Fitting a two-helix minibinder to an EthD domain

The surface covered by this binder is made of a helical stretch, polar at one end and rich in valine at the other, a proline-rich loop, and hydrophobic residues on neighbouring strands. It belongs to the target, an EthD domain-containing protein from Bacillales. All structures and binding outcomes described here are computer predictions, not measurements.

Target sequence: MAKLMVMYERPTNIDDFEKYYQEVHLPMVQEVPNLKNACINRVIQTQNSSEPIYLIAELEFENMEVLQNALSSTGGQKLQNDVVNLVKLLPKPPIVCITE

Starting binder sequence: SKSERKRIARRIYVRLMWAIFELMLEMVEEIRREAREEGGGEGAKRLASRLIDEVIDFHNELMDALNEIYNELMEELQ

Backbone model:
Amino acid sequence: MAKLMVMYERPTNIDDFEKYYQEVHLPMVQEVPNLKNACINRVIQTQNSSEPIYLIAELEFENMEVLQNALSSTGGQKLQNDVVNLVKLLPKPPIVCITE
Amino acid sequence: SKSERKRIARRIYVRLMWAIFELMLEMVEEIRREAREEGGGEGAKRLASRLIDEVIDFHNELMDALNEIYNELMEELQ
Repeated sequence: MAKLMVMYERPTNIDDFEKYYQEVHLPMVQEVPNLKNACINRVIQTQNSSEPIYLIAELEFENMEVLQNALSSTGGQKLQNDVVNLVKLLPKPPIVCITE
Repeated sequence: SKSERKRIARRIYVRLMWAIFELMLEMVEEIRREAREEGGGEGAKRLASRLIDEVIDFHNELMDALNEIYNELMEELQ
């Protein structure tokens, strides 16, 4: 199993972020090949951090080869290219982790 | 083999994609830091916004080039 985990801090304007994320960014996930599961978690509370996390996106793949193929596909390229539009709506860039 | 070369190409692509993205993030943070050091006035904010747009345009140009080269390579390896 391989997961792409993306953690977003509280946006500068939540309504602007949510509108763009839901109407533009999330639909692009449908073009990502061989996605086993996708989960969007809006964070209720963050402990022990001066910079609270707002949203965690989890994209699950069968394994690392499938994940790398997905990221390098046309659908994956499109999704990644759109992240720069999210950067303008955030106080800091999202944190990206790859996990088992 | 072609299968092995494709795997290597994908791994390299992902590394380059993230390296280019990290460069953009570093440039944006530097611009934001400079704007804060200038006291955050309206003129500094407008200049920072314009420079950030230019940095994003530069990033998109680099990604377009990377994507083009990668996609052509994968077509040749088919």

The binder had 78 residues. Its first helix, including positions 6 to 32, made most of the contacts, while the second, including positions 53 to 71, lay alongside the target's helical stretch. Each variant was built on the incumbent, the best design so far, and compared with it. Residues are the binder's unless assigned to the target.

The first variant was F21V/L25A/R32Q. F21 had rested on target V83, V84 and V87, L25 on target V87 and P93, and R32 had hydrogen-bonded to the backbone of target V87, L90 and P91. Predicted binding was essentially unchanged, so the starting design stayed. V21 made no steady contact, but A25 still reached target P93 and Q32 kept the bond to target P91. New packing of R10 on target S72 and V28 on target P93 may have offset the losses.

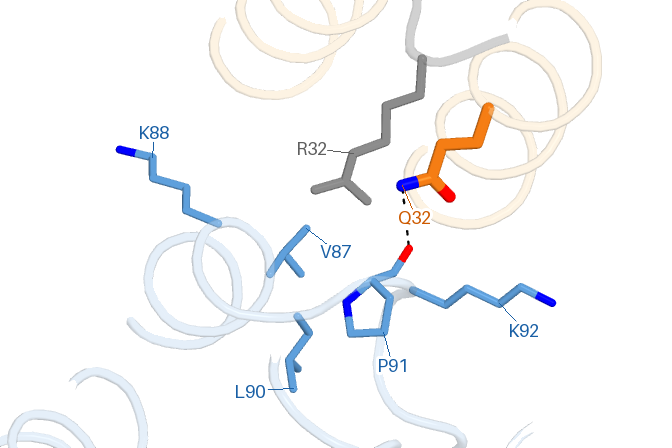
R32Q beside target V87, L90 and P91, with the old side chain gray, the new one orange and the target's residues blue. These views use one predicted model apiece and draw its polar contacts as dashes; a bond that most other predictions lack is treated as absent in the text.

R11K/R32Y/I56V altered R11, which grazed target Q68, the backbone-binding R32, and I56, which packed on target V84 and K88. It was predicted to bind much more weakly, and no reliable pose emerged. Tyrosine cannot offer backbone carbonyls several hydrogen bonds as arginine can, which is one possible cause.

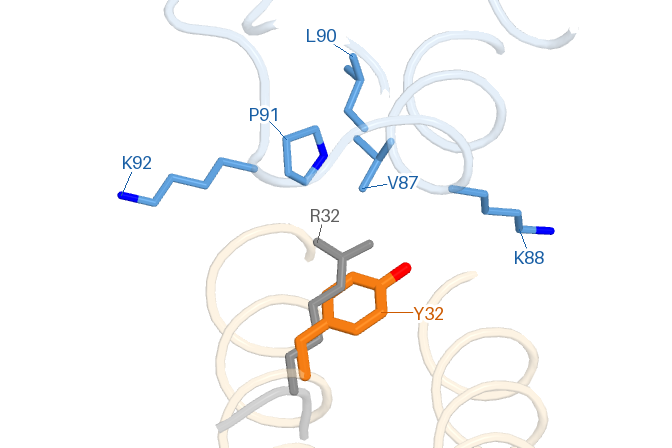
R32Y beside target V87, L90 and P91.

In R10D/F21Y/Y70H, the outgoing R10 had hydrogen-bonded to target N69, F21 had covered the target's valines, and Y70 had bonded to target S72. This variant was predicted to bind more tightly and became the incumbent. D10 bonded to both target N69 and S72 and packed on target Q68. Y21 touched only target V83, H70 packed on target S72 without the bond, and a few contacts elsewhere lapsed. A short carboxylate plausibly suits the target's amide and hydroxyl donors, although the three changes share the credit.

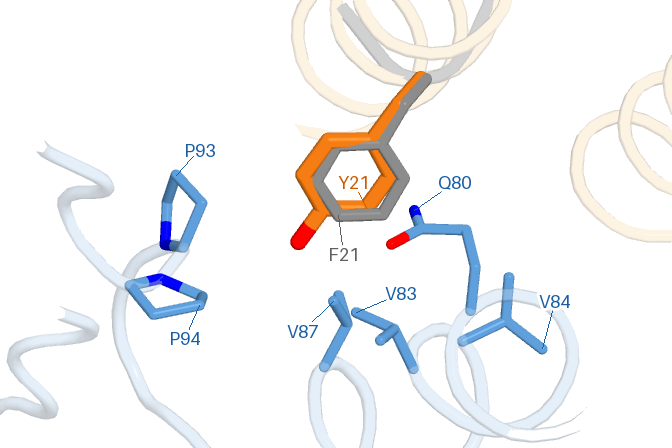
F21Y among target V83, V84, V87 and P94.

E22N/E29N/N60F replaced two glutamates with no steady target contact and an asparagine that brushed target V84. The prediction was for far weaker binding, with no trustworthy placement of the binder. So few contacts were at stake that they do not explain the result.

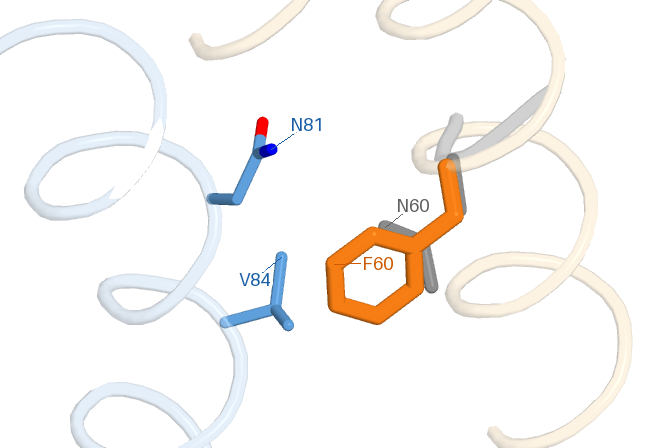
N60F near target N81 and V84, with the variant laid onto the earlier design's pose.

Next came D10L/H59F/N67L. D10 had bonded to target N69 and S72, H59 had lain on target V84, and N67 on target Q77. Predicted binding was much weaker, and the complex could not be modelled with confidence. Leucine's side chain cannot form the hydrogen bonds of D10, and all three changes put hydrocarbon near polar target groups, which probably cost more than it returned.

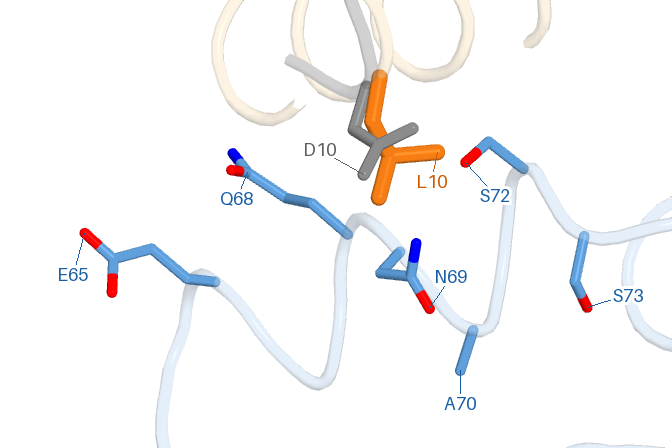
D10L near target Q68, N69 and S72, with the variant laid onto the earlier design's pose.

R7A/V14L/N60F changed R7, which formed a salt bridge with target E65, V14, which sat against target Q68 and L71, and N60, at the edge of target V84. It was expected to bind far more weakly. A7 hardly reached target E65, L14 kept the valine's partners, and F60 packed on target N81 and V84. Either the lost salt bridge or crowding by the larger leucine could have been responsible.

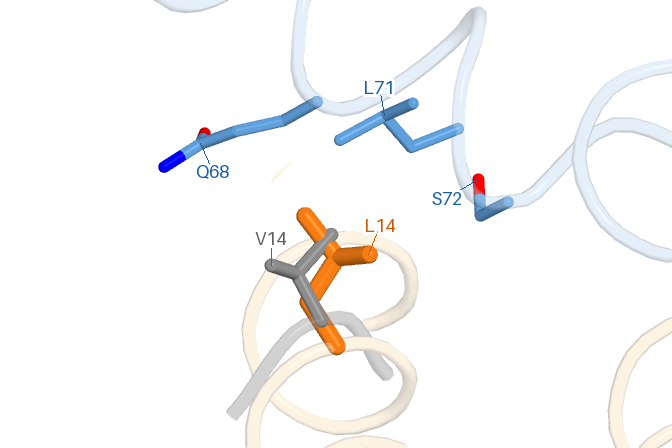
V14L against target Q68, L71 and S72.

W18F/R32W/N71E involved W18, seated on target strand residues L4 and V96, R32, by now only skimming the target's loop, and N71, hydrogen-bonded to target Q77. The variant was predicted to bind much more weakly and had no dependable pose. With the middle and both ends of the interface altered together, no single cause could be picked out.

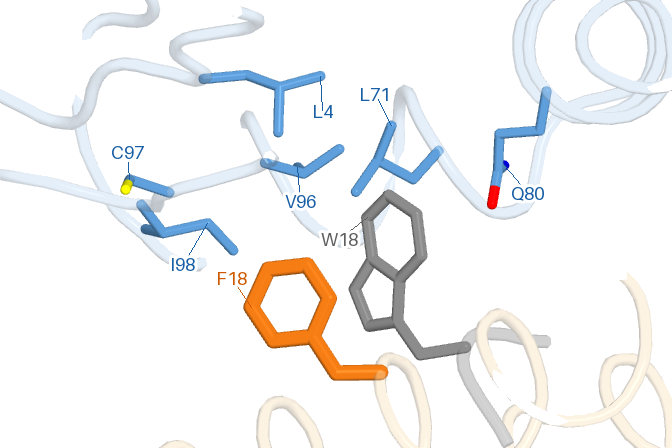
W18F near target L4, V96 and I98.

W18I/H70S/N71Q again changed the residues facing target L4, V96 and Q77, along with H70, which lay on target S72. Binding was predicted to be weaker. The binder adopted a different pose, in which S70 bonded to target Q68 and neither I18 nor Q71 held a steady contact. Isoleucine may be too short to reach the strands as an aromatic ring does.

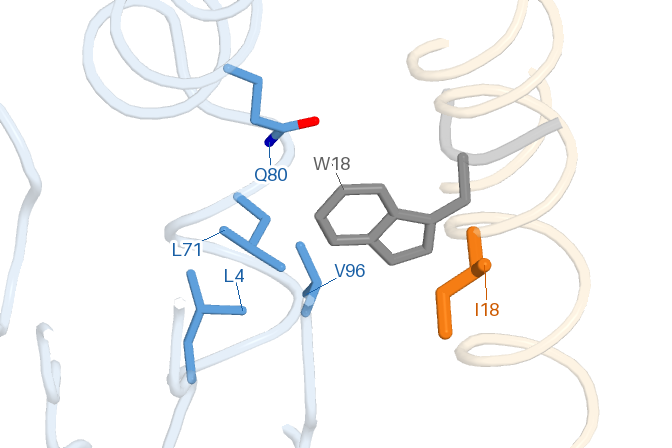
W18I near target L4, L71 and V96.

In K6E/L25A/R32W/N71E, K6 had no steady partner, L25 packed on target P93, R32 skimmed the target's loop and N71 bonded to target Q77. This variant was predicted to bind more weakly. E6 remained free, A25 kept its contact and W32 only grazed target P91. E71 lost target Q77, and D10 lost target Q68 and N69. The missing hydrogen bonds probably outweighed the packing gained elsewhere.

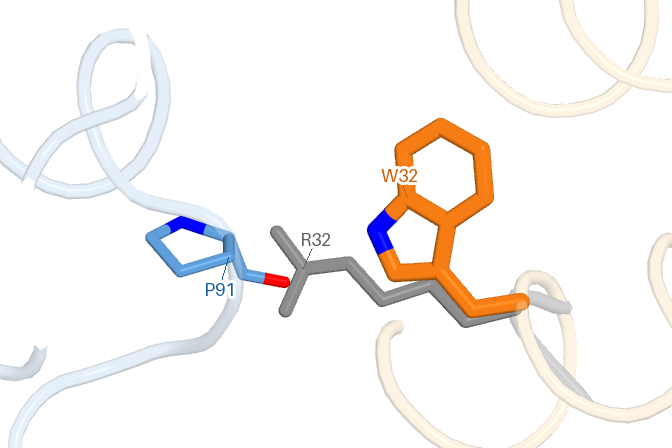
R32W beside target P91, with the old binder laid onto the new pose.

R11K/L25E/R32I/N71K revisited the same last three positions and added R11, which packed on target Q68. Weaker binding was predicted. K11 and E25 kept their predecessors' partners, I32 brushed target P91 and K92, and Y21 left target V83. K71 made no steady contact, like glutamine and glutamate before it, suggesting that asparagine's short reach matched target Q77.

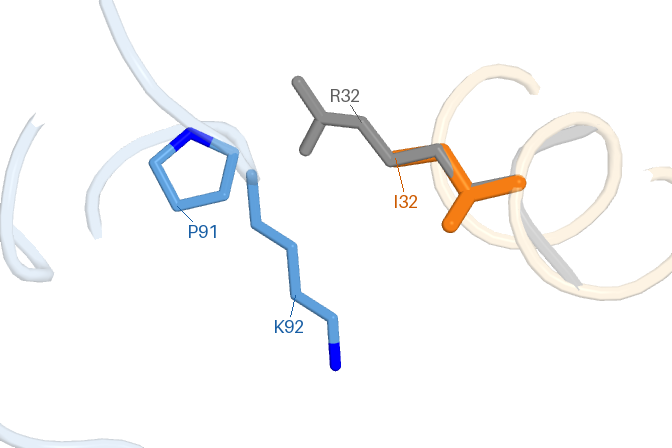
R32I beside target P91 and K92, with the old binder laid onto the new pose.

R11H/M17D/H70F changed residues that packed on target Q68, Q80 and S72, respectively. The variant was predicted to bind far more weakly. Yet H11 and D17 each gained a hydrogen bond to the existing partner, and F70 stayed on target S72, so the contacts alone do not explain the drop. One possibility is that partly burying a charge in place of methionine cost more than the bonds repaid.

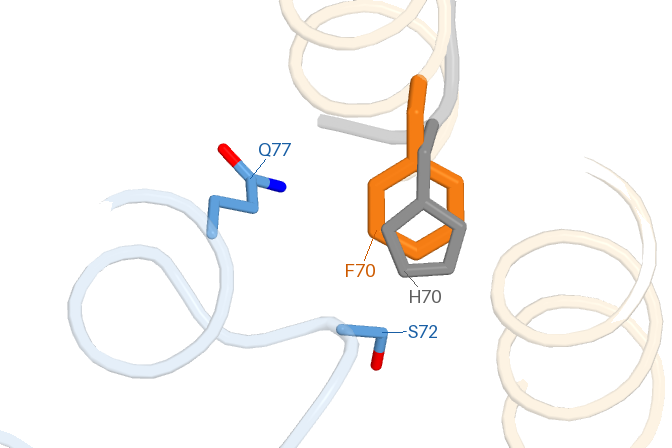
H70F beside target S72 and Q77.

R7A/H59Y/N60F replaced the salt-bridging partner of target E65 and two neighbours at target V84, where H59 packed and N60 made only glancing contact. Tighter binding was predicted, and this variant took over as incumbent. Y59 stayed on target V84 and added a hydrogen bond to target Q80, F60 packed on target N81 and V84, and A7 still touched target E65. The paired rings probably covered the valine better. R7A/V14L/N60F had shared two of these changes, so the difference lay in gaining Y59, keeping V14, or both.

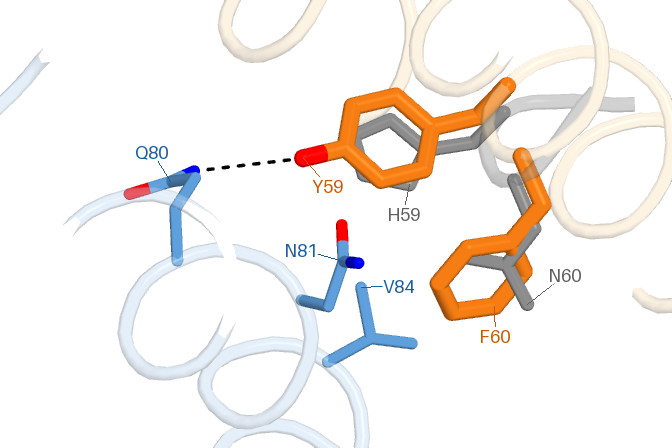
H59Y and N60F around target Q80, N81 and V84.

In W18F/L25A/E26D/E29N, W18 had been packing on target V96 and L25 on target P93, while neither glutamate had a steady partner. The variant was predicted to bind more tightly and was carried forward. F18 packed on target V96 and I98, A25 kept target P93, N29 grazed the target's loop and D26 stayed free. Y21 now packed on target V96 and bonded to the backbone of target P94, and M24 reached target V87. Smaller side chains on either side of Y21 may have let the helix settle closer. W18F, L25A and E29N had each appeared in weaker-predicted variants, a reminder that a group's outcome says little about any one member.

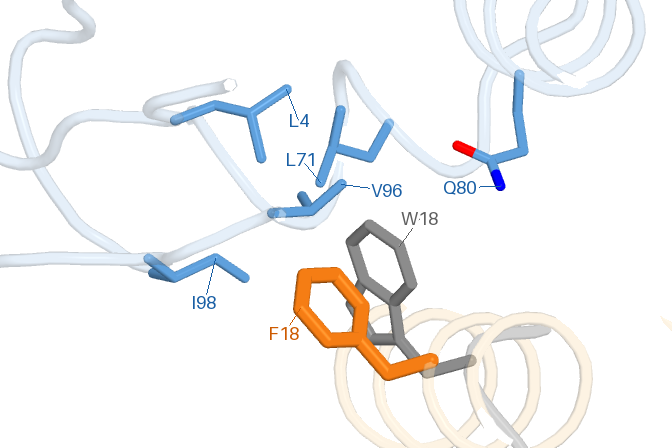
W18F near target L4, V96 and I98.

Y13R/M24D/V28T/Y59T altered Y13 on target S72, M24 on target V84 and V87, V28 on target V87 and P93, and Y59, which bridged target Q80 and V84. Predicted binding was far weaker, with no credible pose. Placing charged or small polar groups against the target's valines likely undermined the hydrophobic centre of the interface.

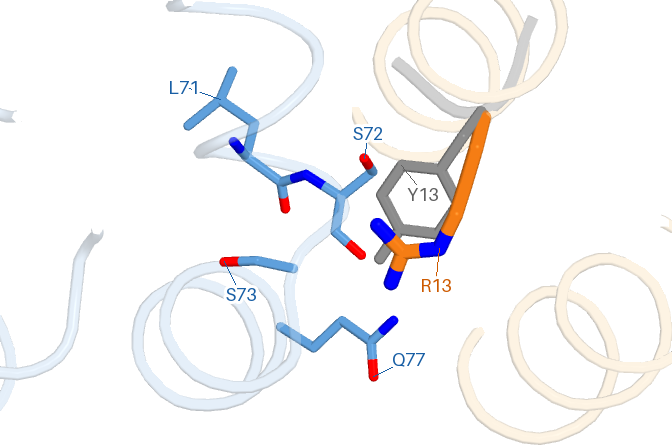
Y13R near target L71, S72 and Q77, with the variant laid onto the earlier design's pose.

D10P/Y59F/N67H changed D10, bonded to target N69 and S72, Y59, bonded to target Q80, and N67, resting on target Q77. It was expected to bind much more weakly. All three replacements still packed on the target, but the hydrogen bonds from positions 10 and 59 were gone, as was one that H70 had been making to target S72. Packing apparently could not substitute for them, and proline may also have strained the helix.

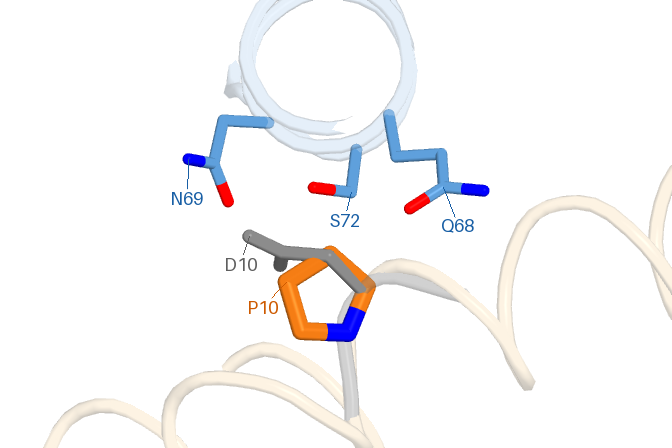
D10P against target Q68, N69 and S72.

Y13M/A25P/N29D/D53N replaced Y13 on target S72, A25 on target P93, N29 at the fringe of the target's loop, and D53, which had a salt bridge with target K88. The prediction was for much weaker binding, and the binder's position was uncertain. A mid-helix proline and the loss of the charge pair are both plausible causes.

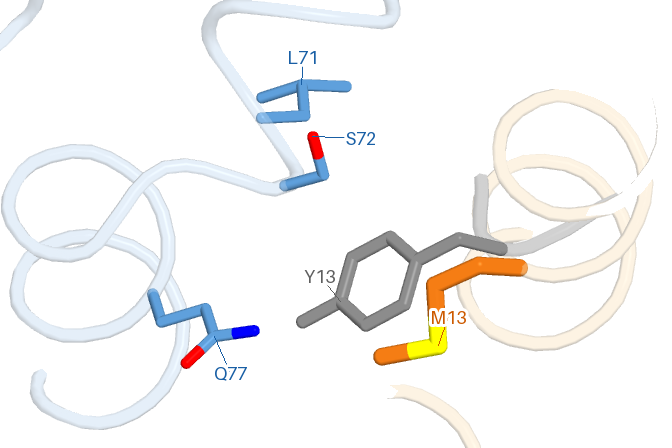
Y13M near target L71, S72 and Q77.

In R11Y/Y21H/Y59L/N71R, R11 had touched target Q68, Y21 target V83, P94 and V96, Y59 target Q80 and V84, and N71 target Q77. This variant was predicted to bind far more weakly. Y11 kept its partner, but H21 left target P94 and V96 to bond to the backbone of target Q80. L59 and R71 held no steady contact, and the salt bridge from D53 disappeared. The tyrosines at 21 and 59 had probably supplied a reach that their shorter replacements lacked.

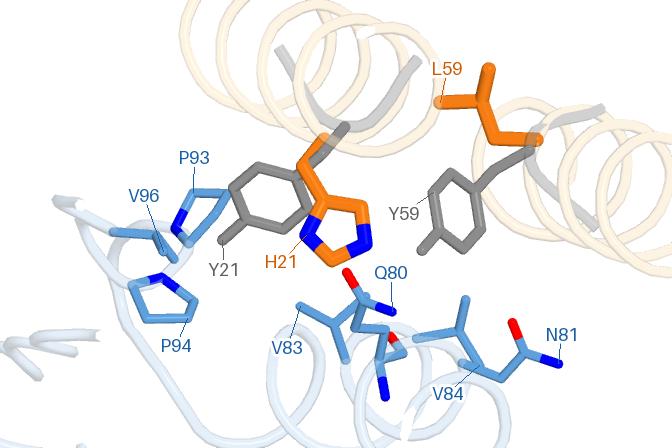
Y21H and Y59L among target Q80, V83, V84, P94 and V96.

M17F/V28I/M63T/N67L changed M17 on target L71 and Q80, V28 on target V87 and P93, M63, which grazed target Q80 and N81, and N67 on target Q77. Binding was predicted to be much weaker. T63 still grazed target N81 and L67 kept its partner, but F17 lost target L71, while I28 and M24 lost target V87. The polar links from D53 and Y59 also broke. Extra bulk at 17 and 28 may have lifted the binder from the surface.

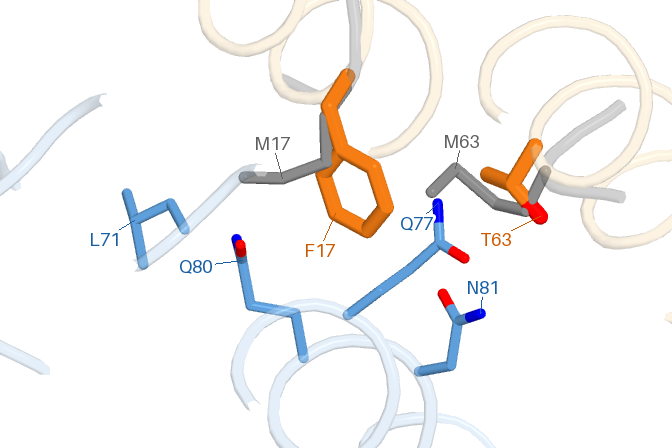
M17F and M63T near target L71, Q80 and N81.

The best design overall therefore combined R10D/F21Y/Y70H, R7A/H59Y/N60F and W18F/L25A/E26D/E29N. It was predicted to bind far more tightly than the starting design, with a confidently modelled interface.

Final binder sequence: SKSERKAIADRIYVRLMFAIYELMADMVNEIRREAREEGGGEGAKRLASRLIDEVIDFYFELMDALNEIHNELMEELQ

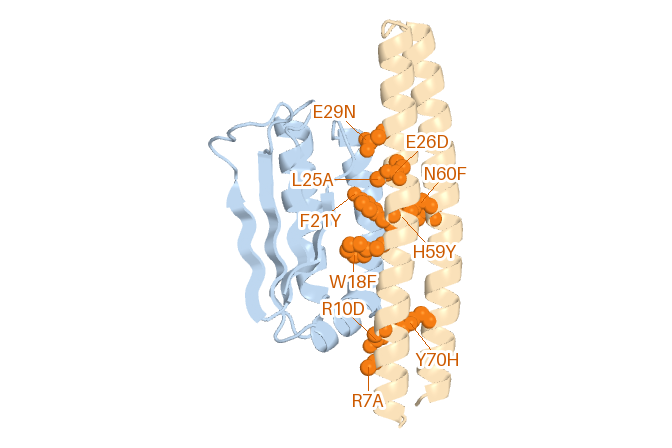
The final complex, with the target pale blue, the binder pale orange and the side chains that differ from the start shown as orange spheres.

Because changes always came in groups, what this target wants must be inferred from patterns. The predictions favored a closely fitted hydrophobic centre: F18 on target V96 and I98, V14 and flexible M17 on target L71, M24 and V28 on target V87, and F60 on target V84, with a small A25 sufficient at target P93. They favored tyrosines at 21 and 59, each able to pack on valine while hydrogen-bonding to the target, at the P94 backbone and Q80 respectively.

Around that centre, the predictions favored short polar side chains, with D10 at target N69 and S72, H70 at target S72, and N67 and N71 at target Q77. They also retained Y13 on target S72, R32 at the backbone of the target's loop and D53 opposite target K88, whereas the salt bridge from position 7 was dispensable. They disfavored variants that put proline in the first helix, charge at 17 or 24, extra bulk at 14, 17 or 28, longer side chains at 71, or side chains unable to hydrogen-bond at 10 and 59.